The starting design was an antibody Fv set against Cmr5, a CRISPR type III-B/RAMP module-associated protein from Ignavibacteria. All structures and effects described here were predicted; none came from measurement.

Target: MNKKVNQQIPKALEAIKTSKMANDDNIVDKEFKGYIASMGASIIQSGLIATLAFYSNEQSQAKKRLNLLRAIMLLIDSTSDKELLNYVLSNTNNGTNKIEIDKFEKNISTSLVALKLALRTFKQKEL

Starting design: VH: EVQLQESGAELVRPGTSVKMSCKAAGYDFAYHYIGWVKQRPGHGLEWIGDIYPGSGGANYNEKFKGKATLTADTSSSTAYMQLSSLTSEDSALYYCARARWAIKEVLAYWGQGTLVTVSA VL: DIVMTQSPASLSASVGETVTITCRASENVDYFLTWYQQKQGKSPQLLVYNAKTLFEGVPSRFSGSGSGTQFSLKINSLQPEDFGSYYCQHYHSEPYTFGTGTKLEIK

Predicted complex (target, then binder):
Amino acid sequence: MNKKVNQQIPKALEAIKTSKMANDDNIVDKEFKGYIASMGASIIQSGLIATLAFYSNEQSQAKKRLNLLRAIMLLIDSTSDKELLNYVLSNTNNGTNKIEIDKFEKNISTSLVALKLALRTFKQKEL
Amino acid sequence: EVQLQESGAELVRPGTSVKMSCKAAGYDFAYHYIGWVKQRPGHGLEWIGDIYPGSGGANYNEKFKGKATLTADTSSSTAYMQLSSLTSEDSALYYCARARWAIKEVLAYWGQGTLVTVSA
Amino acid sequence: DIVMTQSPASLSASVGETVTITCRASENVDYFLTWYQQKQGKSPQLLVYNAKTLFEGVPSRFSGSGSGTQFSLKINSLQPEDFGSYYCQHYHSEPYTFGTGTKLEIK
């Protein structure tokens, strides 16, 4: 287990609640495990920017995916008020700074692992 | 830099409707929730509901279902609230407010309010 | 609905004093609580969210505390600009109800 992931787990527990990935009874829909896995795979296959753009604009499931993006933002920079895609673009010269893109991919991937592990401490609900 | 400009005061008759606007500037309007809050003198604050402009999806306090209708026009960066079947209980100051992106329930930037006076 | 009860309803204090305003929820709201300040004739302003987190630009003399059903806003070393009304609001579940309000008057 990565030391950076372990350090993120307490923040991930808080982010799951604050982003409303968990409902008011602290129950999490099982779909979020799938969303985390799909996002991780999409970052590898299609890159970070394309993945964030897809997750940010899906209207039919926007509320659930949006809560995952909000949890990620709380882990990356809890003081920022920017939407996650715009946050990444503004800090990577609109996606052209490869060094900064690689840093964000690493940080967001660490956040996804921490969220996946933290989700296991919540009661799970089908659908 | 975030700015919310609400429409001007309204003097209206009972039984009519009123539609007020909230023009946003300084941020990406489609991606941030707008909340609406009622304030009557001496009665404190009431959460009416919120809207996600990108989808048009709205959530309402049950007390305001059928009273308030929230809409948004992303092409003009403007959110709207319509109040129907007005009574004296609807006389109040109405705020729009933009939420923090990551916590939609936390209202960080407020308009100046629209005063609605319902008078026979 | 969750009822949010603030106390005191009003208080007077001198510049330099420390005051504490309380907010009680009728049901558990975890840490999902905001504090707003509203100066006379102005819109509300966010002070604290998540019970204890200061919003950007809010002076450090403000602090929030509590969880569950009991919450406090503390103002150390009161300044003339701190007078006005203070409201808590929970956001644990819909509807997100506001507290009854506390009016702070500077002597």

Binder residues are marked HC (heavy chain) or LC (light chain) and numbered sequentially along each chain; unmarked residues are the target's. In CDR-H3, HC Trp101 lay against Leu69, Arg70, Met73 and Lys82 through Leu84, HC Ala102 and HC Ile103 met Leu74, and HC Arg98 formed a salt bridge with Asp81. The light chain covered the helix bearing Glu14, Lys17 and Thr18. Each mutant was compared with the baseline, the best design up to that point.

## Mutant 1

Once HC Ala99Pro + HC Ala102Leu + HC Glu105Asn was introduced, the predicted interaction weakened sharply. No reliable binding arrangement emerged. HC Ala102 had nestled against Met73 and Leu74, where leucine may have been too bulky, although the proline could also have distorted CDR-H3.

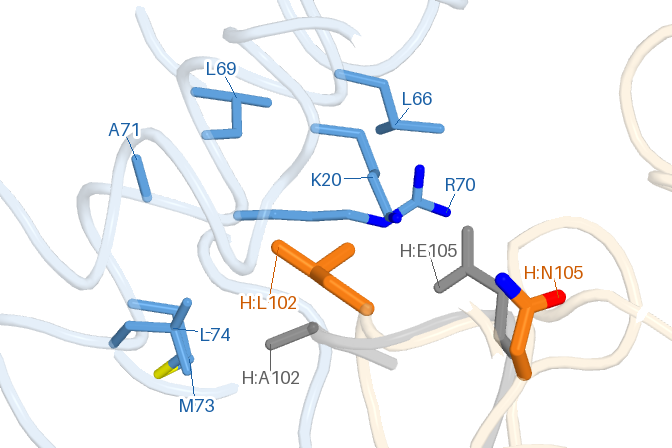
HC Ala102Leu and HC Glu105Asn, overlaid on the earlier pose near Lys20, Met73 and Leu74, with old side chains gray, new ones orange and target residues blue. Throughout, dashed lines are the polar contacts of just the one model drawn; the text counts only contacts that most of the models share.

## Mutant 2

The HC Glu105Trp change hurt predicted binding. The glutamate had only grazed Lys20, whereas tryptophan rested against it. Added contact perhaps failed to repay the loss of a negative charge near the lysine.

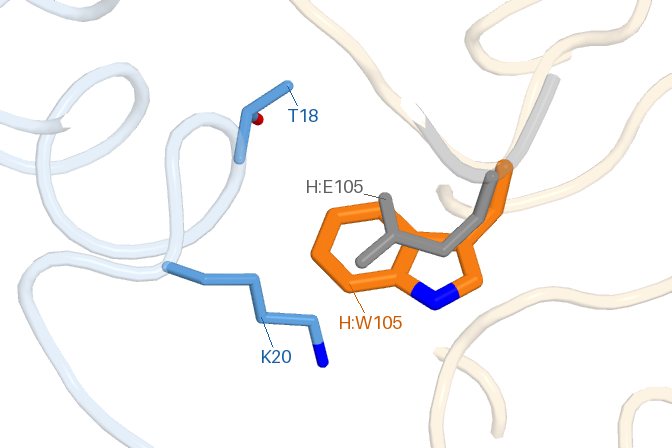
HC Glu105Trp beside Thr18 and Lys20.

## Mutant 3

The binder bearing HC Tyr31His + HC Arg100Ala + LC Tyr31Leu was predicted to engage the target less tightly than the baseline. The tyrosine replacements removed hydrogen bonds to Asn57, Glu14 and Thr18, and CDR-L3 lost its bonds to Lys20. HC Ala100 also gave up a positive charge near Asp81. Any of these losses could have contributed.

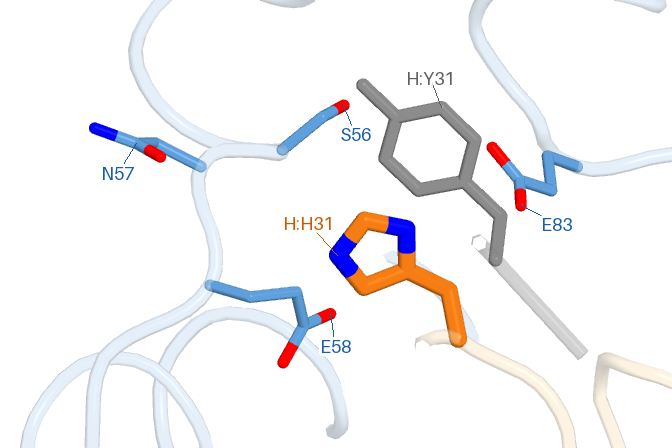
HC Tyr31His near Asn57, Glu58 and Glu83.

## Mutant 4

With HC Ala102Val + LC Asn50Pro + LC Tyr91Asp, the binder was expected to grip far worse. The complex could not be modelled with confidence. The replacements enlarged the residue against Met73 and Leu74, constrained CDR-L2 near Thr18 and added charge near Lys20; their effects could not be separated.

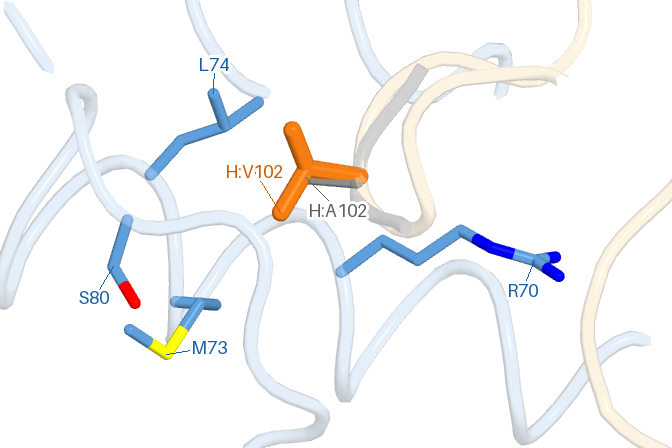
HC Ala102Val with Arg70, Met73 and Leu74.

## Mutant 5

Following HC His32Tyr + LC Tyr31Phe, predicted binding was enhanced. HC His32 had only skimmed Asp81 and Glu83, but the longer tyrosine hydrogen-bonded to the backbone of both. LC Phe31 surrendered the hydroxyl's bonds to Glu14 and Thr18 while laying its ring against Glu14 and Lys17. Either could explain the gain, and both entered the baseline.

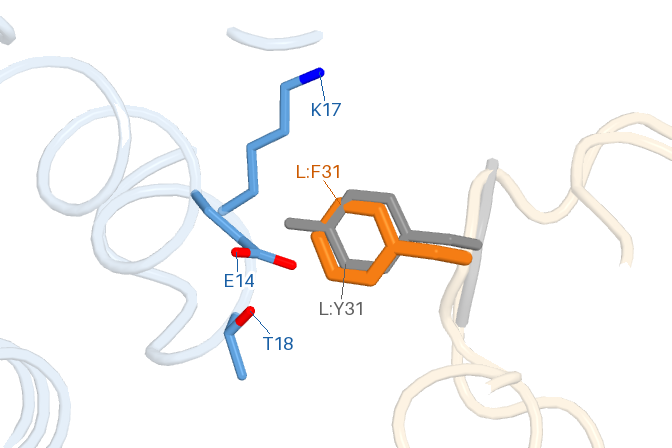
LC Tyr31Phe beside Glu14, Lys17 and Thr18.

## Mutant 6

Once HC Arg100Phe + HC Trp101Tyr + LC His92Phe was introduced, the modelled interaction weakened greatly. HC Arg100 had come to hydrogen-bond to the backbone of Ser78, Thr79 and Ser80, which a phenyl ring cannot do. HC Tyr101, smaller than tryptophan, missed Leu69 and Leu84, and LC Phe92 lost the backbone bond to Lys20.

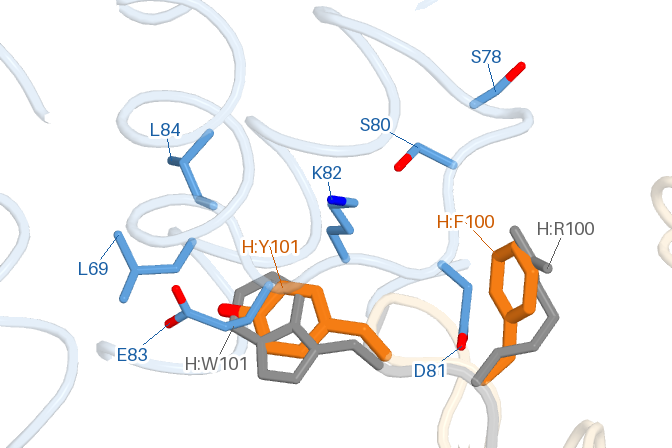
HC Trp101Tyr and HC Arg100Phe among Leu69, Ser78, Asp81 and Leu84.

## Mutant 7

The HC Ala102Lys + HC Ile103Trp change severely hurt predicted binding. No dependable pose remained. Both original residues had touched Leu74, and the larger replacements probably crowded that surface, with lysine also bringing positive charge toward Arg70.

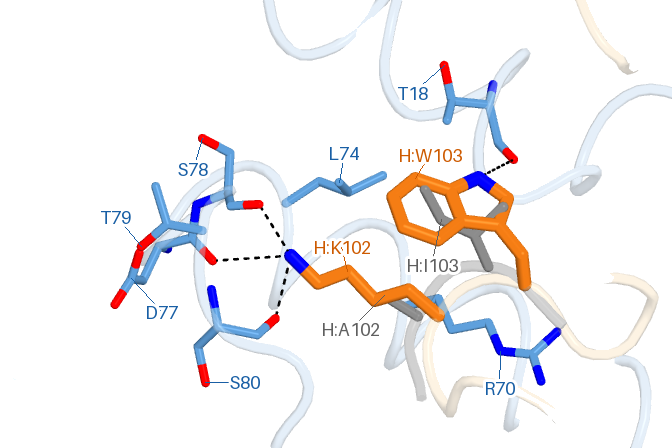
HC Ala102Lys and HC Ile103Trp near Thr18, Arg70 and Leu74.

## Mutant 8

The binder bearing HC Ile103Val + HC Lys104Pro + LC Phe55Ala was predicted to engage the target more tightly than the baseline. Valine kept Thr18 but released Leu74, and the other two positions went from no steady contact to glancing ones. Around Asp81, HC Arg100 gained packing, HC Tyr109 gained a hydrogen bond and HC Trp101 now bonded backbone to backbone, although HC Tyr32 lost its bond there. The benefit may have been indirect, perhaps from proline stiffening CDR-H3. All three were carried forward.

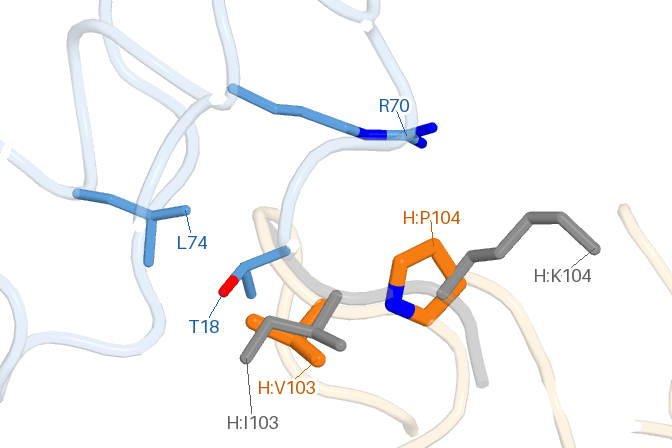
HC Ile103Val and HC Lys104Pro with Thr18, Arg70 and Leu74.

## Mutant 9

With LC Asp30Tyr + LC Tyr91Asn, the computed grip was much worse. A salt bridge from LC Asp30 to Lys17 gave way to a faint touch on Asn26, and HC Tyr109 lost its bond to Asp81. A backbone bond from LC Asn91 to Lys20 apparently could not compensate.

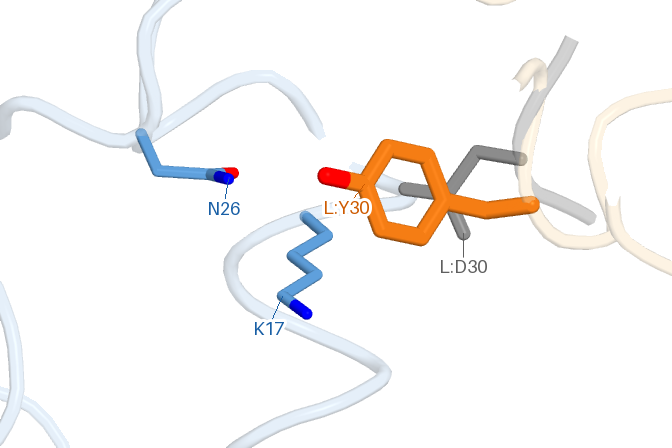
LC Asp30Tyr near Lys17 and Asn26.

## Mutant 10

Following LC Thr53Trp, predicted binding was enhanced. This CDR-L2 threonine had scarcely reached Ser78, whereas the indole spanned Lys11, Glu14, Leu74 and Ser78. Nearby, LC Tyr49 settled against Ser78 and LC Lys52 formed a salt bridge with Glu14. The broad ring seemed to cover previously unused surface, and this mutant became the baseline.

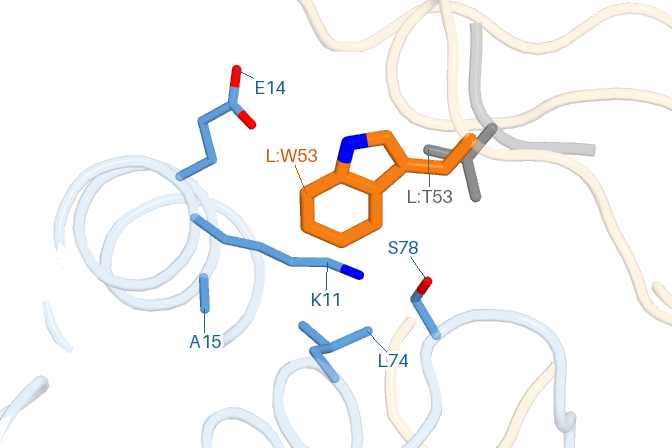
LC Thr53Trp among Lys11, Glu14, Leu74 and Ser78.

## Mutant 11

Once HC Tyr31Asn + HC Tyr32Phe + HC Ala102Val was introduced, the predicted interaction weakened markedly. HC Asn31 gained a hydrogen bond to Glu83, but HC Phe32 lacked the hydroxyl that had bonded to that residue's backbone. HC Val102 lost alanine's contact with Arg70, and HC Trp101 left Leu66, consistent with a branched side chain displacing the loop.

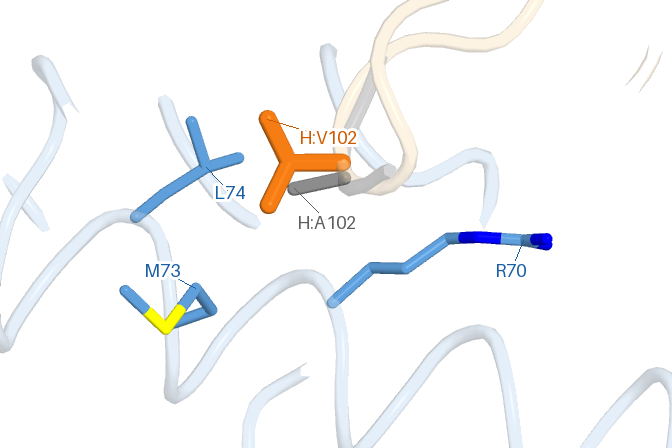
HC Ala102Val against Arg70, Met73 and Leu74.

## Mutant 12

The HC Tyr31Asp change was essentially neutral for predicted binding. By now the tyrosine only brushed Glu58. Aspartate placed a like charge there at little apparent cost, perhaps because this edge was exposed to solvent. The baseline was kept.

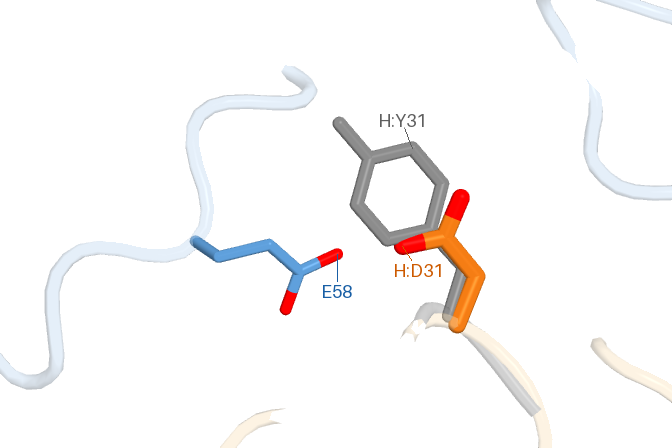
HC Tyr31Asp beside Glu58.

## Mutant 13

The binder bearing HC Tyr33Trp + LC Asp30Glu + LC Asn50Ser was predicted to engage the target far less tightly than the baseline. HC Trp33 remained marginal at Arg70, and LC Glu30 preserved the Lys17 salt bridge. However, the shorter LC Ser50 lost asparagine's hydrogen bond to Thr18, and LC Trp53 slipped off Glu14 and Leu74, suggesting that CDR-L2 had been unseated.

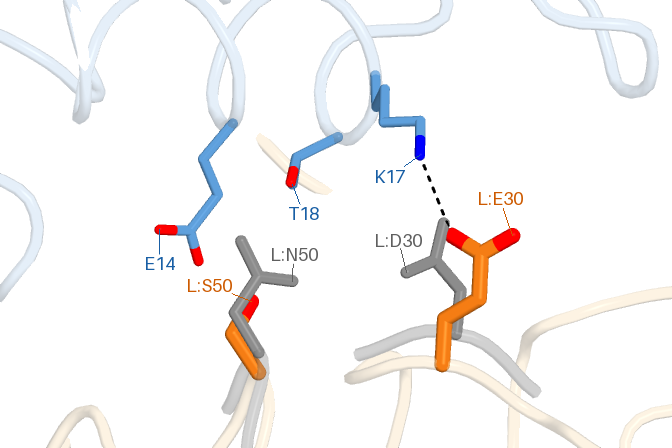
LC Asp30Glu and LC Asn50Ser with Glu14, Lys17 and Thr18.

## Mutant 14

With HC Trp101Ser + LC Phe32Gln, the expected grip was far worse. No credible pose was found. Small, polar serine could hardly replace the indole's broad packing on Leu66, Leu69, Met73 and Leu84, though losing the LC Phe32 ring against Lys17 may also have mattered.

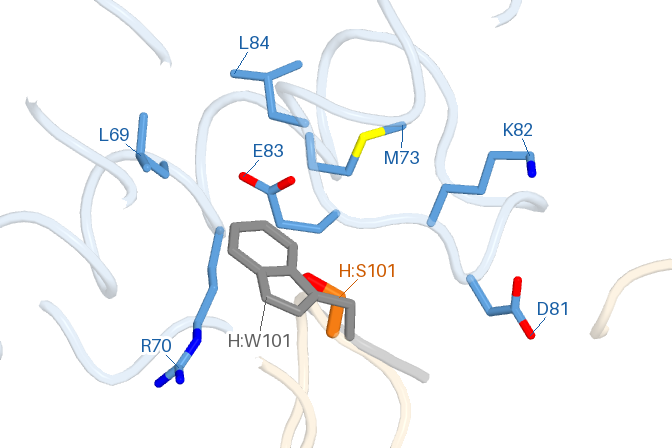
HC Trp101Ser facing Leu69, Met73 and Leu84.

## Mutant 15

Following HC Ala108Asp + LC Leu54Met, predicted binding was about the same. Like alanine, HC Asp108 lay against Asp81, but it brought a like charge, and HC Tyr109 lost its hydrogen bond there. LC Met54 stayed peripheral to Ser78 and Thr79. The contacts did not explain this tolerance, and neither replacement was kept.

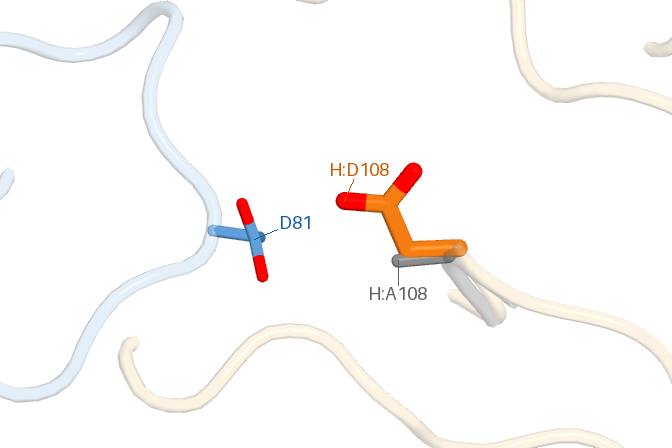
HC Ala108Asp beside Asp81.

## Mutant 16

Once HC Tyr52Gln + HC Arg100Lys + LC Phe31Ile was introduced, the modelled interaction persisted nearly unaltered. HC Gln52 lost tyrosine's hold on Glu58, and LC Ile31 kept Glu14 but not Lys17. HC Lys100 retained the backbone bonds to Ser78 and Ser80, lost that to Thr79 and added a salt bridge with Asp81, possibly offsetting the losses. The baseline stood.

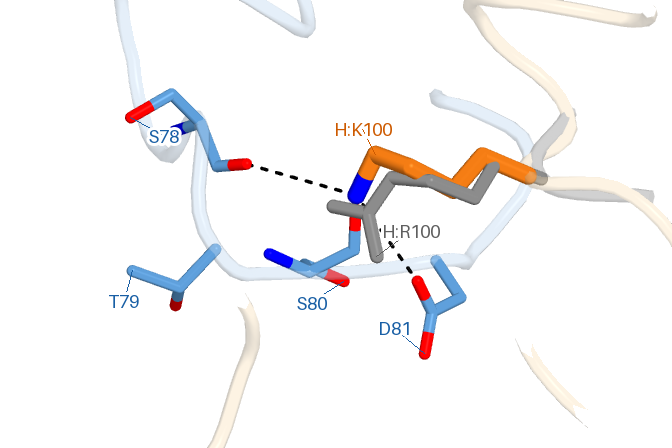
HC Arg100Lys alongside Ser78, Thr79, Ser80 and Asp81.

## What the target asked of a binder

The best design was mutant 10, carrying HC His32Tyr + HC Ile103Val + HC Lys104Pro + LC Tyr31Phe + LC Thr53Trp + LC Phe55Ala. Its interface was modelled confidently, and its predicted binding far surpassed the starting design's.

Final design: VH: EVQLQESGAELVRPGTSVKMSCKAAGYDFAYYYIGWVKQRPGHGLEWIGDIYPGSGGANYNEKFKGKATLTADTSSSTAYMQLSSLTSEDSALYYCARARWAVPEVLAYWGQGTLVTVSA VL: DIVMTQSPASLSASVGETVTITCRASENVDFFLTWYQQKQGKSPQLLVYNAKWLAEGVPSRFSGSGSGTQFSLKINSLQPEDFGSYYCQHYHSEPYTFGTGTKLEIK

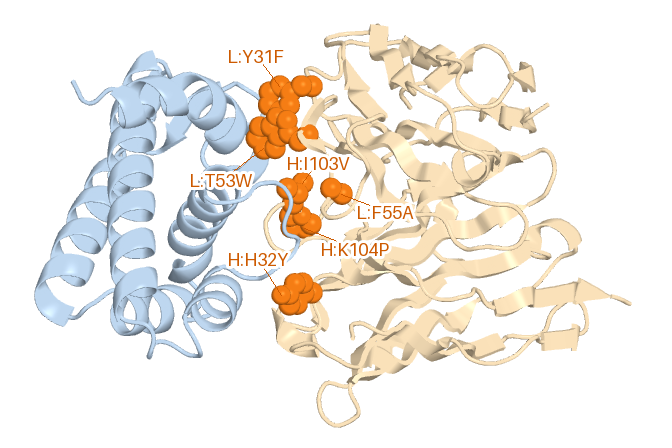
The final complex, with the target pale blue, the binder pale orange and side chains differing from the start shown as orange spheres.

The predictions favored two large aromatic anchors: HC Trp101 on the patch around Leu69, Met73 and Leu84, and LC Trp53 between Glu14 and Leu74. Beside the first, they favored compact residues, HC Ala102 and HC Val103, followed by HC Pro104.

The loop from Ser78 to Glu83 suited positive charges and hydrogen-bond donors: HC Arg98, arginine or possibly lysine at HC 100, HC Tyr32 and HC Tyr109. The helix bearing Glu14, Lys17 and Thr18 suited complementary charges from LC Lys52 and LC Asp30, rings at LC 31 and LC 32, and a hydrogen bond from LC Asn50. Positions facing Glu58 appeared more forgiving.

The predictions argued against enlarging HC 102, shrinking HC 101, placing tryptophan at HC 105, and removing the polar partners of Lys17, Thr18 or the Ser78 loop. Apart from HC 105, these cautions came from combined replacements, so individual costs remained uncertain.